The target is a YuzF family protein from Bacillales.

Target sequence: MYSQAPDSPMQVMLVEPYVYATLRSIIGKRVVIDTSRGPVNGMIRDVKPDHVVIQEYDSTFFVRISEIIWVMPES

Starting nanobody (VHH), numbered sequentially like the target: QVQLVESGGGLVQAGGSLRLSCAASGSTSSINVMGWYRQAPGKQRDFLAVISSNGDTVYADSVKGRFTISRDNAKNTAYLQMNSLKVEDTAVYYCAAYDRDNLRAIYWGQGTQVTVSS

Folding the sequences together gives this model.
């Protein structure tokens, strides 16, 4: 039996195999992501197995999934 | 510019509870996430919990079920209720705030000491 847990927000470092699918499900949404190298704000444009592509205005950020501490979708 | 002031730390026996507060002041209208971290001597700063202005939360697994983060948006204040405290929870606890308009900024408080005695 499985539970219908909320997908967002989430702590990434504990469920890495599911993180990719969860991040793909919110492509097109704005997020705040904290990483070991600092926070990133923007819209998720794409998710690859090892990184997330975030766009904020003219800036594009490539965030390795292994460096993500937490992800908070914005409404 | 945002300033964060933590309070509520102190000495408590194992099994006890403490409630930490973090009041934000200054240019607070663009703060979208507030949170708590801790750092024990000789260790890296560890994530504990974050809360959005909508009330959505994320917890580190190490504290899930024992710690509860909450937020009063009118007061720009975040709270950390810590129950069932253990000696390993001894650390300096830091408040953090994340600013949407200052894309790469994390604001940090000065920290408040929590000491759990056996």
């Amino acid at each position: 039996m499985y539970s219908q847990a909320p997908d967002s927000p989430m702590q990434v470092m504990l469920v890495e195999p599911y993180v990719y699918a969860t991040l793909r499900s919110i492509i097109g949404k704005r997020v705040v992501i904290d990483t070991s190298r600092g926070p990133v704000n923007g819209m998720i444009r794409d998710v690859k197995p090892d990184h997330v592509v975030i766009q904020e205005y003219d800036s594009t950020f490539f965030v390795r999934i292994s460096e993500i501490i937490w992800v908070m979708p914005e409404s | 510019q945002v300033q964060l002031v933590e309070s509520g730390g102190g000495l408590v026996q194992a099994g006890g509870s403490l409630r930490l507060s973090c009041a934000a002041s200054g240019s607070t209208s663009s703060i979208n996430v507030m949170g708590w971290y801790r750092q024990a001597p000789g260790k890296q700063r560890d994530f504990l919990a974050v809360i959005s202005s909508n009330g959505d939360t994320v917890y580190a697994d190490s504290v899930k079920g024992r710690f509860t983060i909450s937020r009063d948006n009118a007061k720009n204040t975040a709270y950390l209720q810590m129950n069932s405290l253990k000696v390993e929870d001894t650390a300096v606890y830091y408040c953090a705030a994340y600013d949407r308009d200052n894309l790469r900024a994390i604001y940090w408080g000065q920290g408040t000491q929590v000491t759990v005695s056996s």

All structures and effects described here come from prediction, and none rests on a binding measurement.

## Trial 1: V50F, A105G

With V50F and A105G, predicted recognition of the target is far poorer than in the parent, the best design so far, which stays until a variant surpasses it. The binder's Val50, in CDR2, lies against target Trp70, while Ala105 in CDR3 only grazes target Pro39. The variant cannot be placed reliably. Phenylalanine may crowd Trp70, or glycine may loosen the loop.

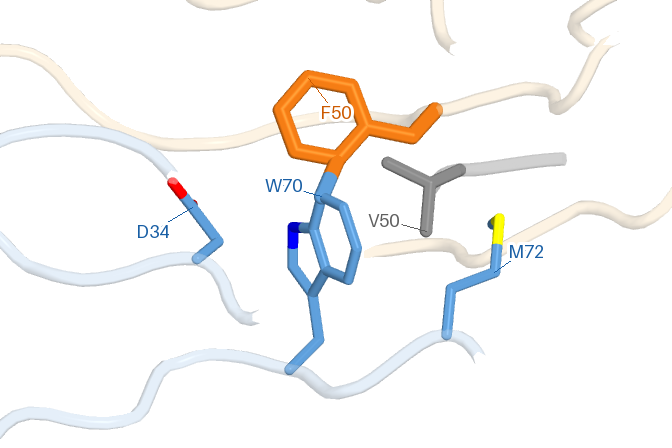
V50F near target Asp34, Trp70 and Met72, with the old side chain gray, the new one orange and target residues blue. In every panel, a dashed line is a polar contact in that particular model; only those that persist from model to model count as bonds in the text.

## Trial 2: N54H, Y98R, A105I

For the binder carrying N54H, Y98R and A105I, modelled association is strongly disfavored. In the parent, Asn54 in CDR2 hydrogen-bonds to target Ser75. Tyr98 in CDR3 hydrogen-bonds to target Asp34 and rests against Asp34, Pro39 and Trp70. Arginine would poorly replace that flat ring, but with three swaps and no dependable pose, the cause is open.

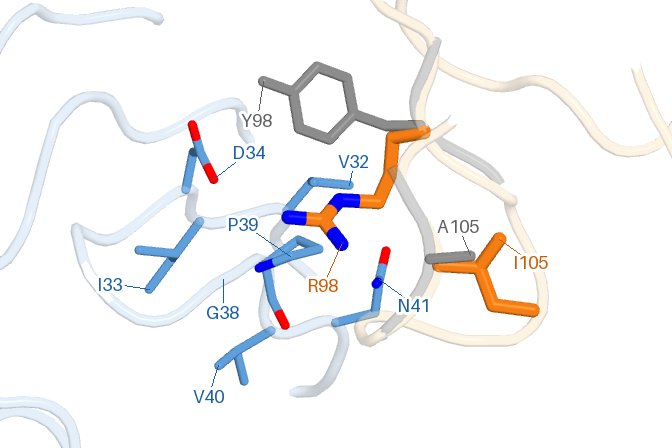
Y98R and A105I overlaid on the parent's pose, near target Asp34, Pro39 and Asn41.

## Trial 3: Y98Q

For the Y98Q variant, the computed strength of binding shrinks, and the binder's placement becomes uncertain. Glutamine can still form hydrogen bonds but offers no aromatic face to target Pro39 and Trp70. This single swap suggests that the ring of Tyr98 matters.

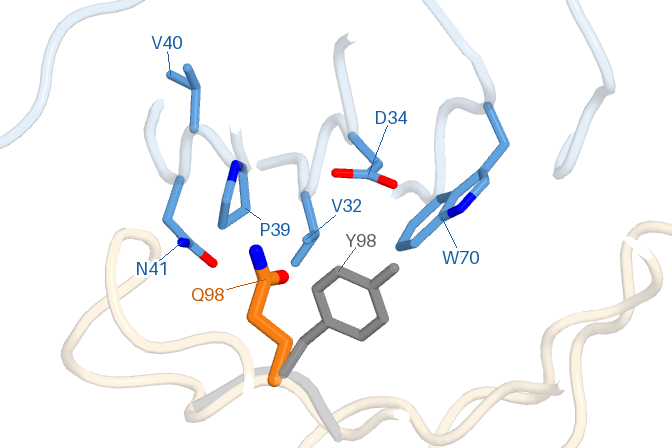
Y98Q overlaid on the parent's pose, near target Asp34, Pro39 and Trp70.

## Trial 4: N32Y, T57L

In this binder, N32Y and T57L leave predicted binding about unchanged. In CDR1, Asn32 hydrogen-bonds to target Glu74, whereas Tyr32 leans on Met72 and Glu74 and bonds to the Pro73 backbone. The binder's Val50 also gains contact with Met72, and position 57 in CDR2 makes no lasting contact either way. The added contacts bring no net benefit, and the parent stays.

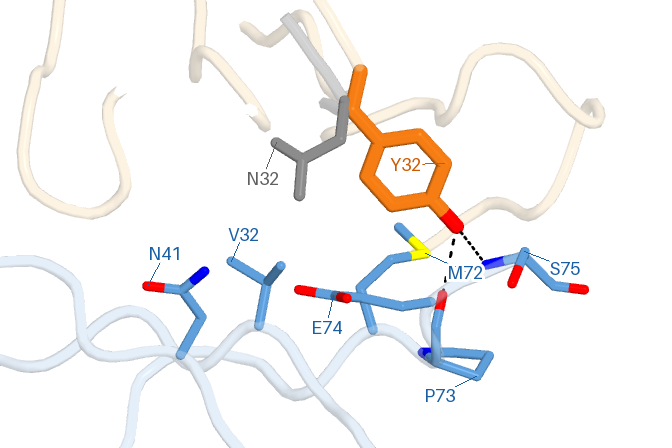
N32Y beside target Met72, Pro73 and Glu74.

## Trial 5: L103K

After L103K, the binder is expected to hold the target about as tightly as the parent does. Leu103 in CDR3 touches target Asn41 and Glu56 and forms a backbone hydrogen bond to Asn41. Lysine keeps no stable contact, even with the acidic Glu56, so these interactions appear dispensable here. Leucine is retained.

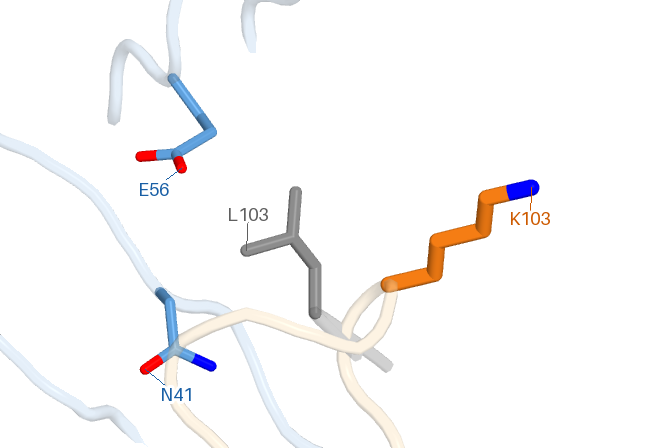
L103K near target Asn41 and Glu56.

## Trial 6: S52K, V58I

Swapped into the parent, S52K and V58I severely impair modelled binding. Both positions are in CDR2, where Ser52 sits against target Met72 and Val58 skims Trp70, Val71 and Met72. No credible complex emerges. A long, charged lysine may not fit where the small serine meets methionine, though this trial cannot separate the swaps.

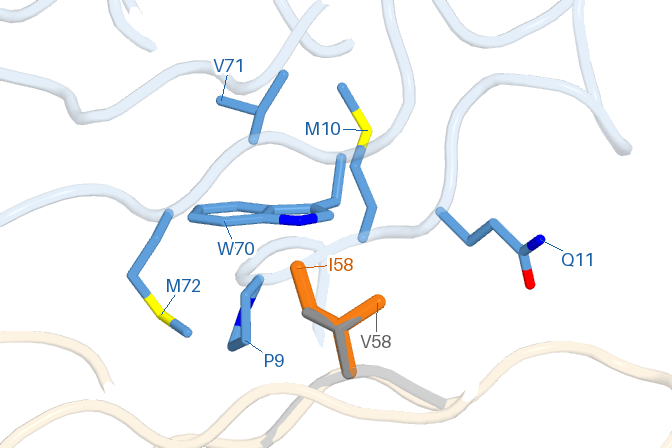
V58I overlaid on the parent's pose, near target Trp70, Val71 and Met72.

## Trial 7: V58I, L103P

With V58I and L103P, predicted recognition improves, and the variant becomes the parent. Longer by one carbon, Ile58 settles against the nonpolar side chains of target Trp70 and Met72. Pro103 still touches target Asn41 but gives up the hydrogen bond and the Glu56 contact. Either swap could contribute, and the tolerance of Ile58 points to S52K as the trouble in trial 6.

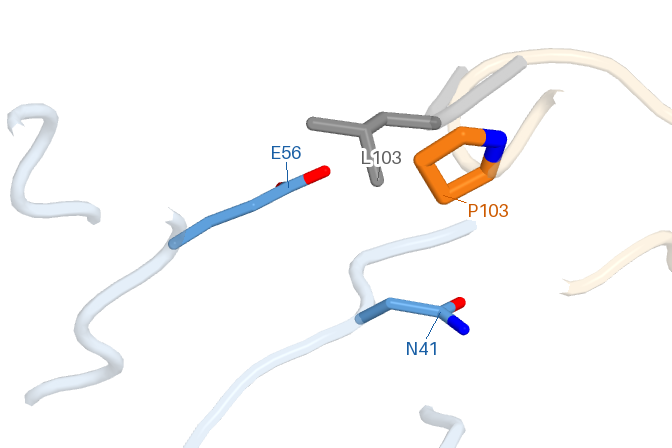
L103P near target Asn41 and Glu56.

## Trial 8: N32K, Y98H, P103M

For the binder carrying N32K, Y98H and P103M, computed association is strongly disfavored, with no trustworthy pose. The swaps replace the binder's partners for target Glu74, for Asn41 and for the Asp34, Pro39 and Trp70 patch. Histidine's smaller, more polar ring may be a poor substitute for Tyr98, although the other swaps could share responsibility.

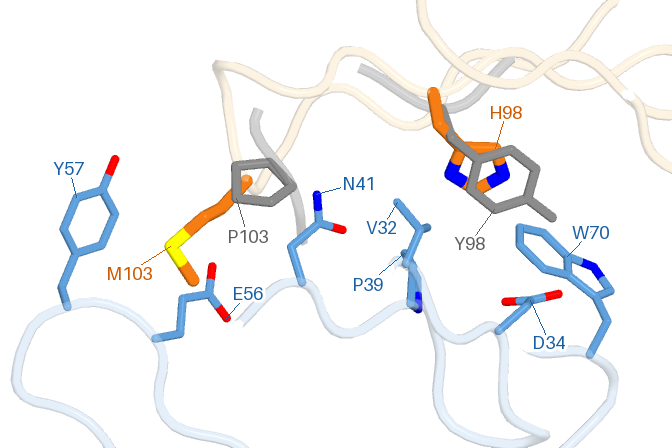
P103M and Y98H overlaid on the parent's pose, near target Asp34, Pro39, Asn41 and Trp70.

## Trial 9: T57M, P103L

For the variant with T57M and P103L, the predicted strength of binding falls. Met57, like threonine, has no persistent target contact, and the restored Leu103 only brushes target Asn41, which proline meets more fully. Proline's rigidity may help the loop in this parent, but an indirect effect of Met57 is also possible.

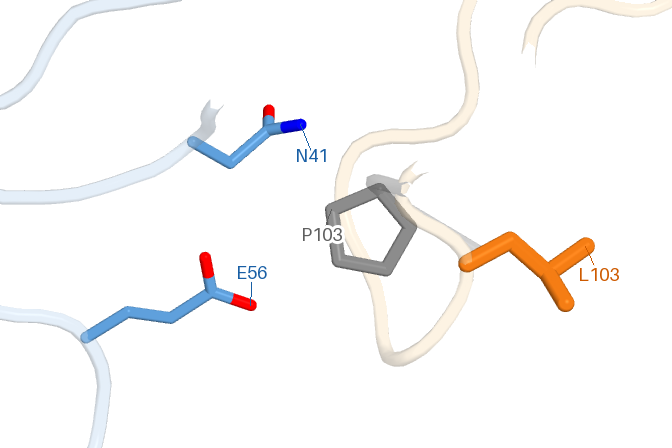
P103L near target Asn41 and Glu56.

## Trial 10: N32Y, P103I, R104L

In this binder, N32Y, P103I and R104L sharply reduce modelled binding. Tyr32 again meets target Met72, Pro73 and Glu74. Ile103 leaves Asn41 for glancing contacts with Glu56 and Phe61, and Leu104 loses arginine's light contacts with Pro39, Glu56 and Phe61. The whole binder shifts, separating its Tyr98 from target Asp34 and breaking the bond from its Asn54 to Ser75. Since Tyr32 was tolerated earlier, the CDR3 swaps are the likelier cause.

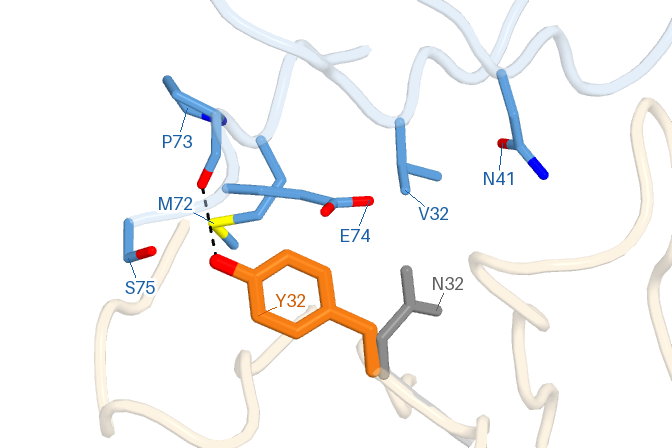
N32Y near target Met72, Pro73, Glu74 and Ser75.

## Trial 11: S52T, Y98Q

After S52T and Y98Q, the binder is expected to hold the target far more loosely, and its position is unresolved. Glutamine at 98 was already unfavorable alone. Threonine adds a methyl group where Ser52 meets target Met72, which may compound the loss of the ring.

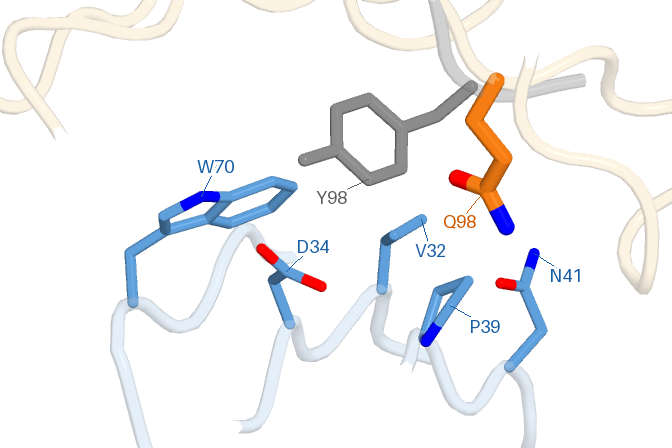
Y98Q overlaid on the parent's pose, near target Asp34, Pro39 and Trp70.

## Trial 12: I106T

Swapped into the parent, I106T boosts predicted binding and is carried forward. Ile106 in CDR3 rests on target Pro39, whereas the smaller, polar threonine hardly reaches it. The binder's Tyr98 also loses its hydrogen bond to target Asp34. These losses do not explain the gain, but they suggest that neither interaction is essential.

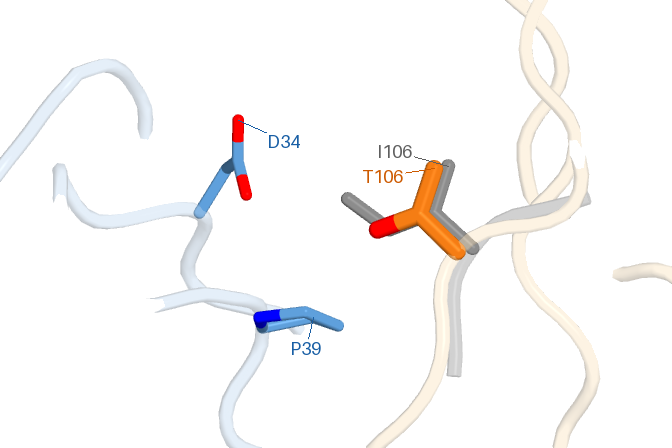
I106T near target Asp34 and Pro39.

## Trial 13: N32Y, A105Y

With N32Y and A105Y, computed recognition is about equal to that of the parent, which stays. Asn32 now only skims target Val32, Asn41 and Glu74. Tyr32 lies against Val32 and Glu74 and hydrogen-bonds to the backbone of Pro73 and Glu74, again without net benefit. Tyr105, despite its size, grazes target Pro39 just as alanine does.

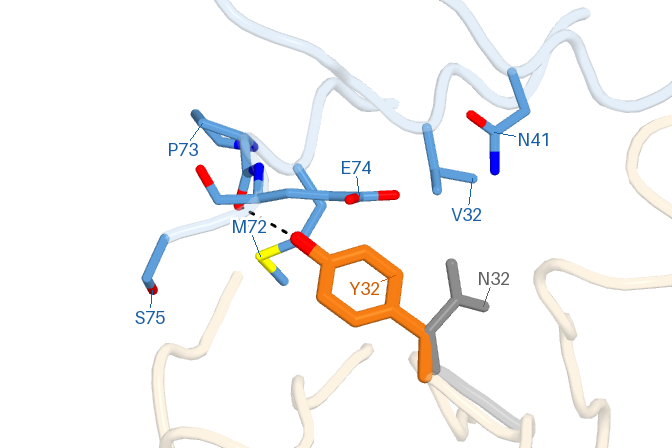
N32Y near target Val32, Pro73 and Glu74.

## Trial 14: V33I, A105Y

For the binder carrying V33I and A105Y, predicted association is favored, making it the new parent. Ile33 in CDR1 keeps valine's partners, target Val32, Trp70 and Met72, and may fill that hydrophobic patch more completely. Tyr105 remains marginal to Pro39, and the binder's Arg100 loses a salt bridge to target Glu74. Ile33 is the more plausible contributor, though it is not tested alone.

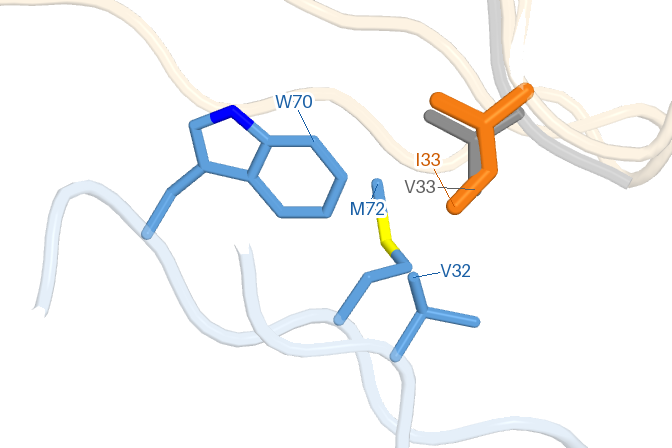
V33I against target Val32, Trp70 and Met72.

## Trial 15: V50P, I51D

For the variant with V50P and I51D, the modelled strength of binding drops steeply, and no reliable pose is found. In the parent, Val50 contacts target Trp70, while Ile51 scarcely reaches Met72. Proline can distort a strand and aspartate puts charge in place of a hydrophobic side chain, so either could disturb the base of CDR2.

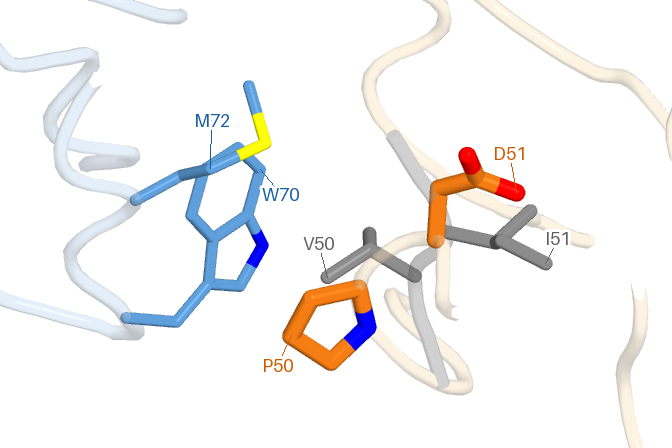
V50P and I51D near target Trp70 and Met72.

## Trial 16: R104Y, T106H

In this binder, R104Y and T106H greatly reduce predicted binding. Tyr104 preserves arginine's contact with target Phe61, and His106 meets Pro39 more fully than threonine does. Elsewhere, the binder's Asn32 loses a hydrogen bond to target Glu74. The contacts explain little, although losing a positive charge near target Glu56 or adding bulk at 106 could be costly.

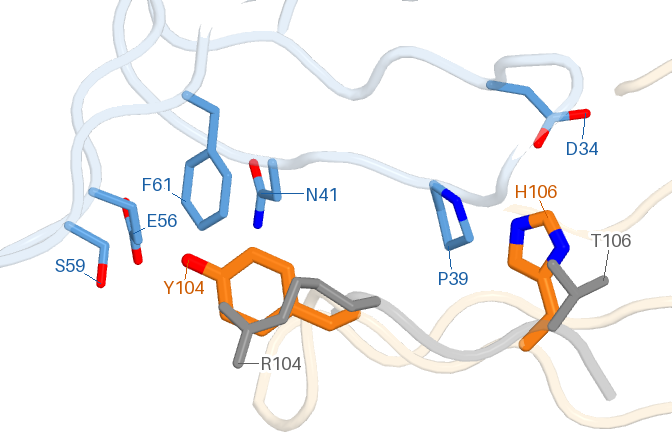
R104Y and T106H near target Pro39, Glu56 and Phe61.

## Trial 17: I33T, Y105N

After I33T and Y105N, the binder is expected to hold the target more loosely. Thr33 keeps target Trp70 but loses Val32 and Met72. Asn105 is as peripheral to Pro39 as tyrosine, and the binder's Pro103 picks up target Glu56. The decline fits a preference for a larger, nonpolar side chain at 33, though Y105N may contribute.

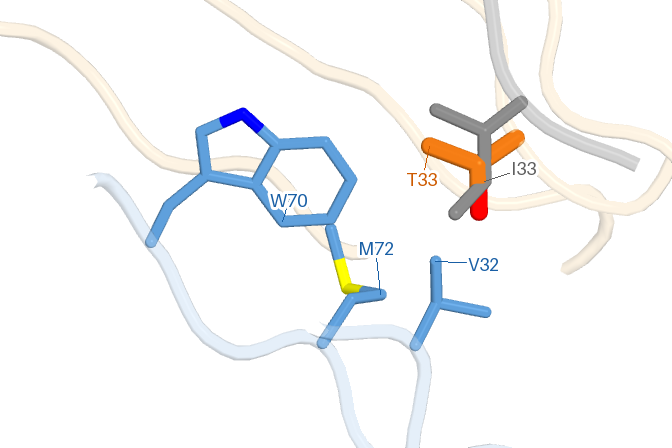
I33T near target Val32, Trp70 and Met72.

## Trial 18: N32Y, T57M, P103L

Swapped into the parent, N32Y, T57M and P103L boost computed binding, and all are kept. Tyr32 trades asparagine's bond to target Glu74 for one to the Pro73 backbone and lies along Pro73, Glu74 and Ser75. Leu103 reaches target Val32 and Glu74 as well as Asn41, while Met57 still makes no lasting contact. The binder's Arg104 gains target Val40, and its Tyr98 loses Asp34. N32Y brought no gain earlier and the other two together did harm, so the benefit seems to depend on the combination or on the altered parent.

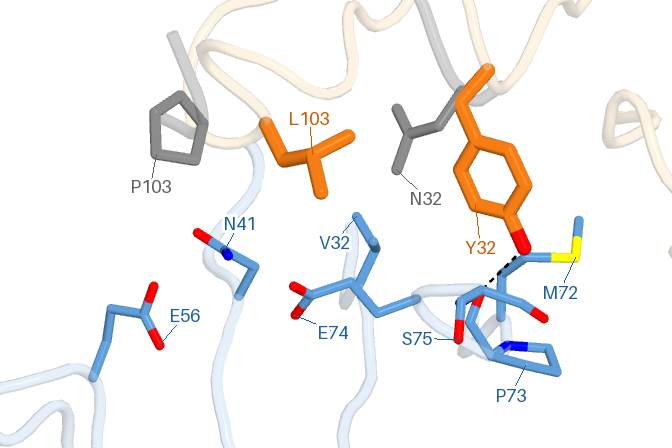
N32Y and P103L near target Val32, Asn41, Pro73, Glu74 and Ser75.

## Trial 19: S52T, R104Y, T106A

With S52T, R104Y and T106A, predicted recognition is far poorer. Thr52 still touches target Met72, and Ala106 grazes Pro39 as threonine does. Tyr104 keeps target Phe61 but loses Val40. The binder's Tyr32 also loses its close fit to Pro73, and its Leu103 withdraws from Val32 and Glu74. Every replacement of Arg104 accompanies a large decline, but always alongside other swaps.

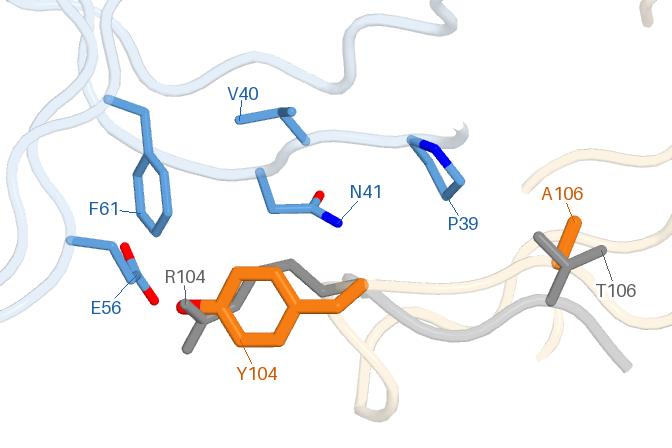
R104Y and T106A near target Pro39, Val40 and Phe61.

## What the predictions favor

The best design comes from trial 18 and carries N32Y, V33I, T57M, V58I, A105Y and I106T, with position 103 back at leucine. Its interface is modelled with confidence, and it is predicted to bind far better than the starting nanobody.

Final sequence: QVQLVESGGGLVQAGGSLRLSCAASGSTSSIYIMGWYRQAPGKQRDFLAVISSNGDMIYADSVKGRFTISRDNAKNTAYLQMNSLKVEDTAVYYCAAYDRDNLRYTYWGQGTQVTVSS

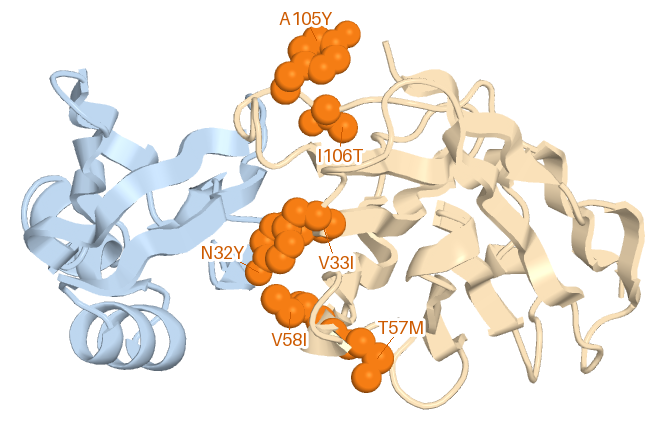
The final complex, with the target pale blue, the binder pale orange and side chains that differ from the start as orange spheres.

The predictions favor a close, largely nonpolar cover over target Trp70 and Met72. The binder supplies it with isoleucine at 33 and 58, valine at 50 and a small serine at 52, with Asp56 also touching Met72. Two framework residues, never varied, complete it: Phe47 meets target Ile69 and Trp70, and Tyr37 hydrogen-bonds to Asp34 and Trp70. Tyrosine is favored at 98, apparently more for its ring against target Pro39 and Trp70 than for its hydrogen bond.

Around this core, the binder's Tyr32 and Asn54 bond to the backbone of the target's tail, and Arg104 lies against target Val40 and Phe61. Leucine at 103 suits the design with Tyr32, though proline serves in earlier parents. Threonine is preferred to isoleucine at 106, while positions 57 and 105 contribute little direct contact.

The clearest thing to avoid is losing Tyr98. Evidence from combined swaps also argues against bulk or proline at 50, charge at 51, larger residues at 52, a small polar residue at 33 and replacement of Arg104. Extra contacts at the rim do not by themselves improve predicted binding.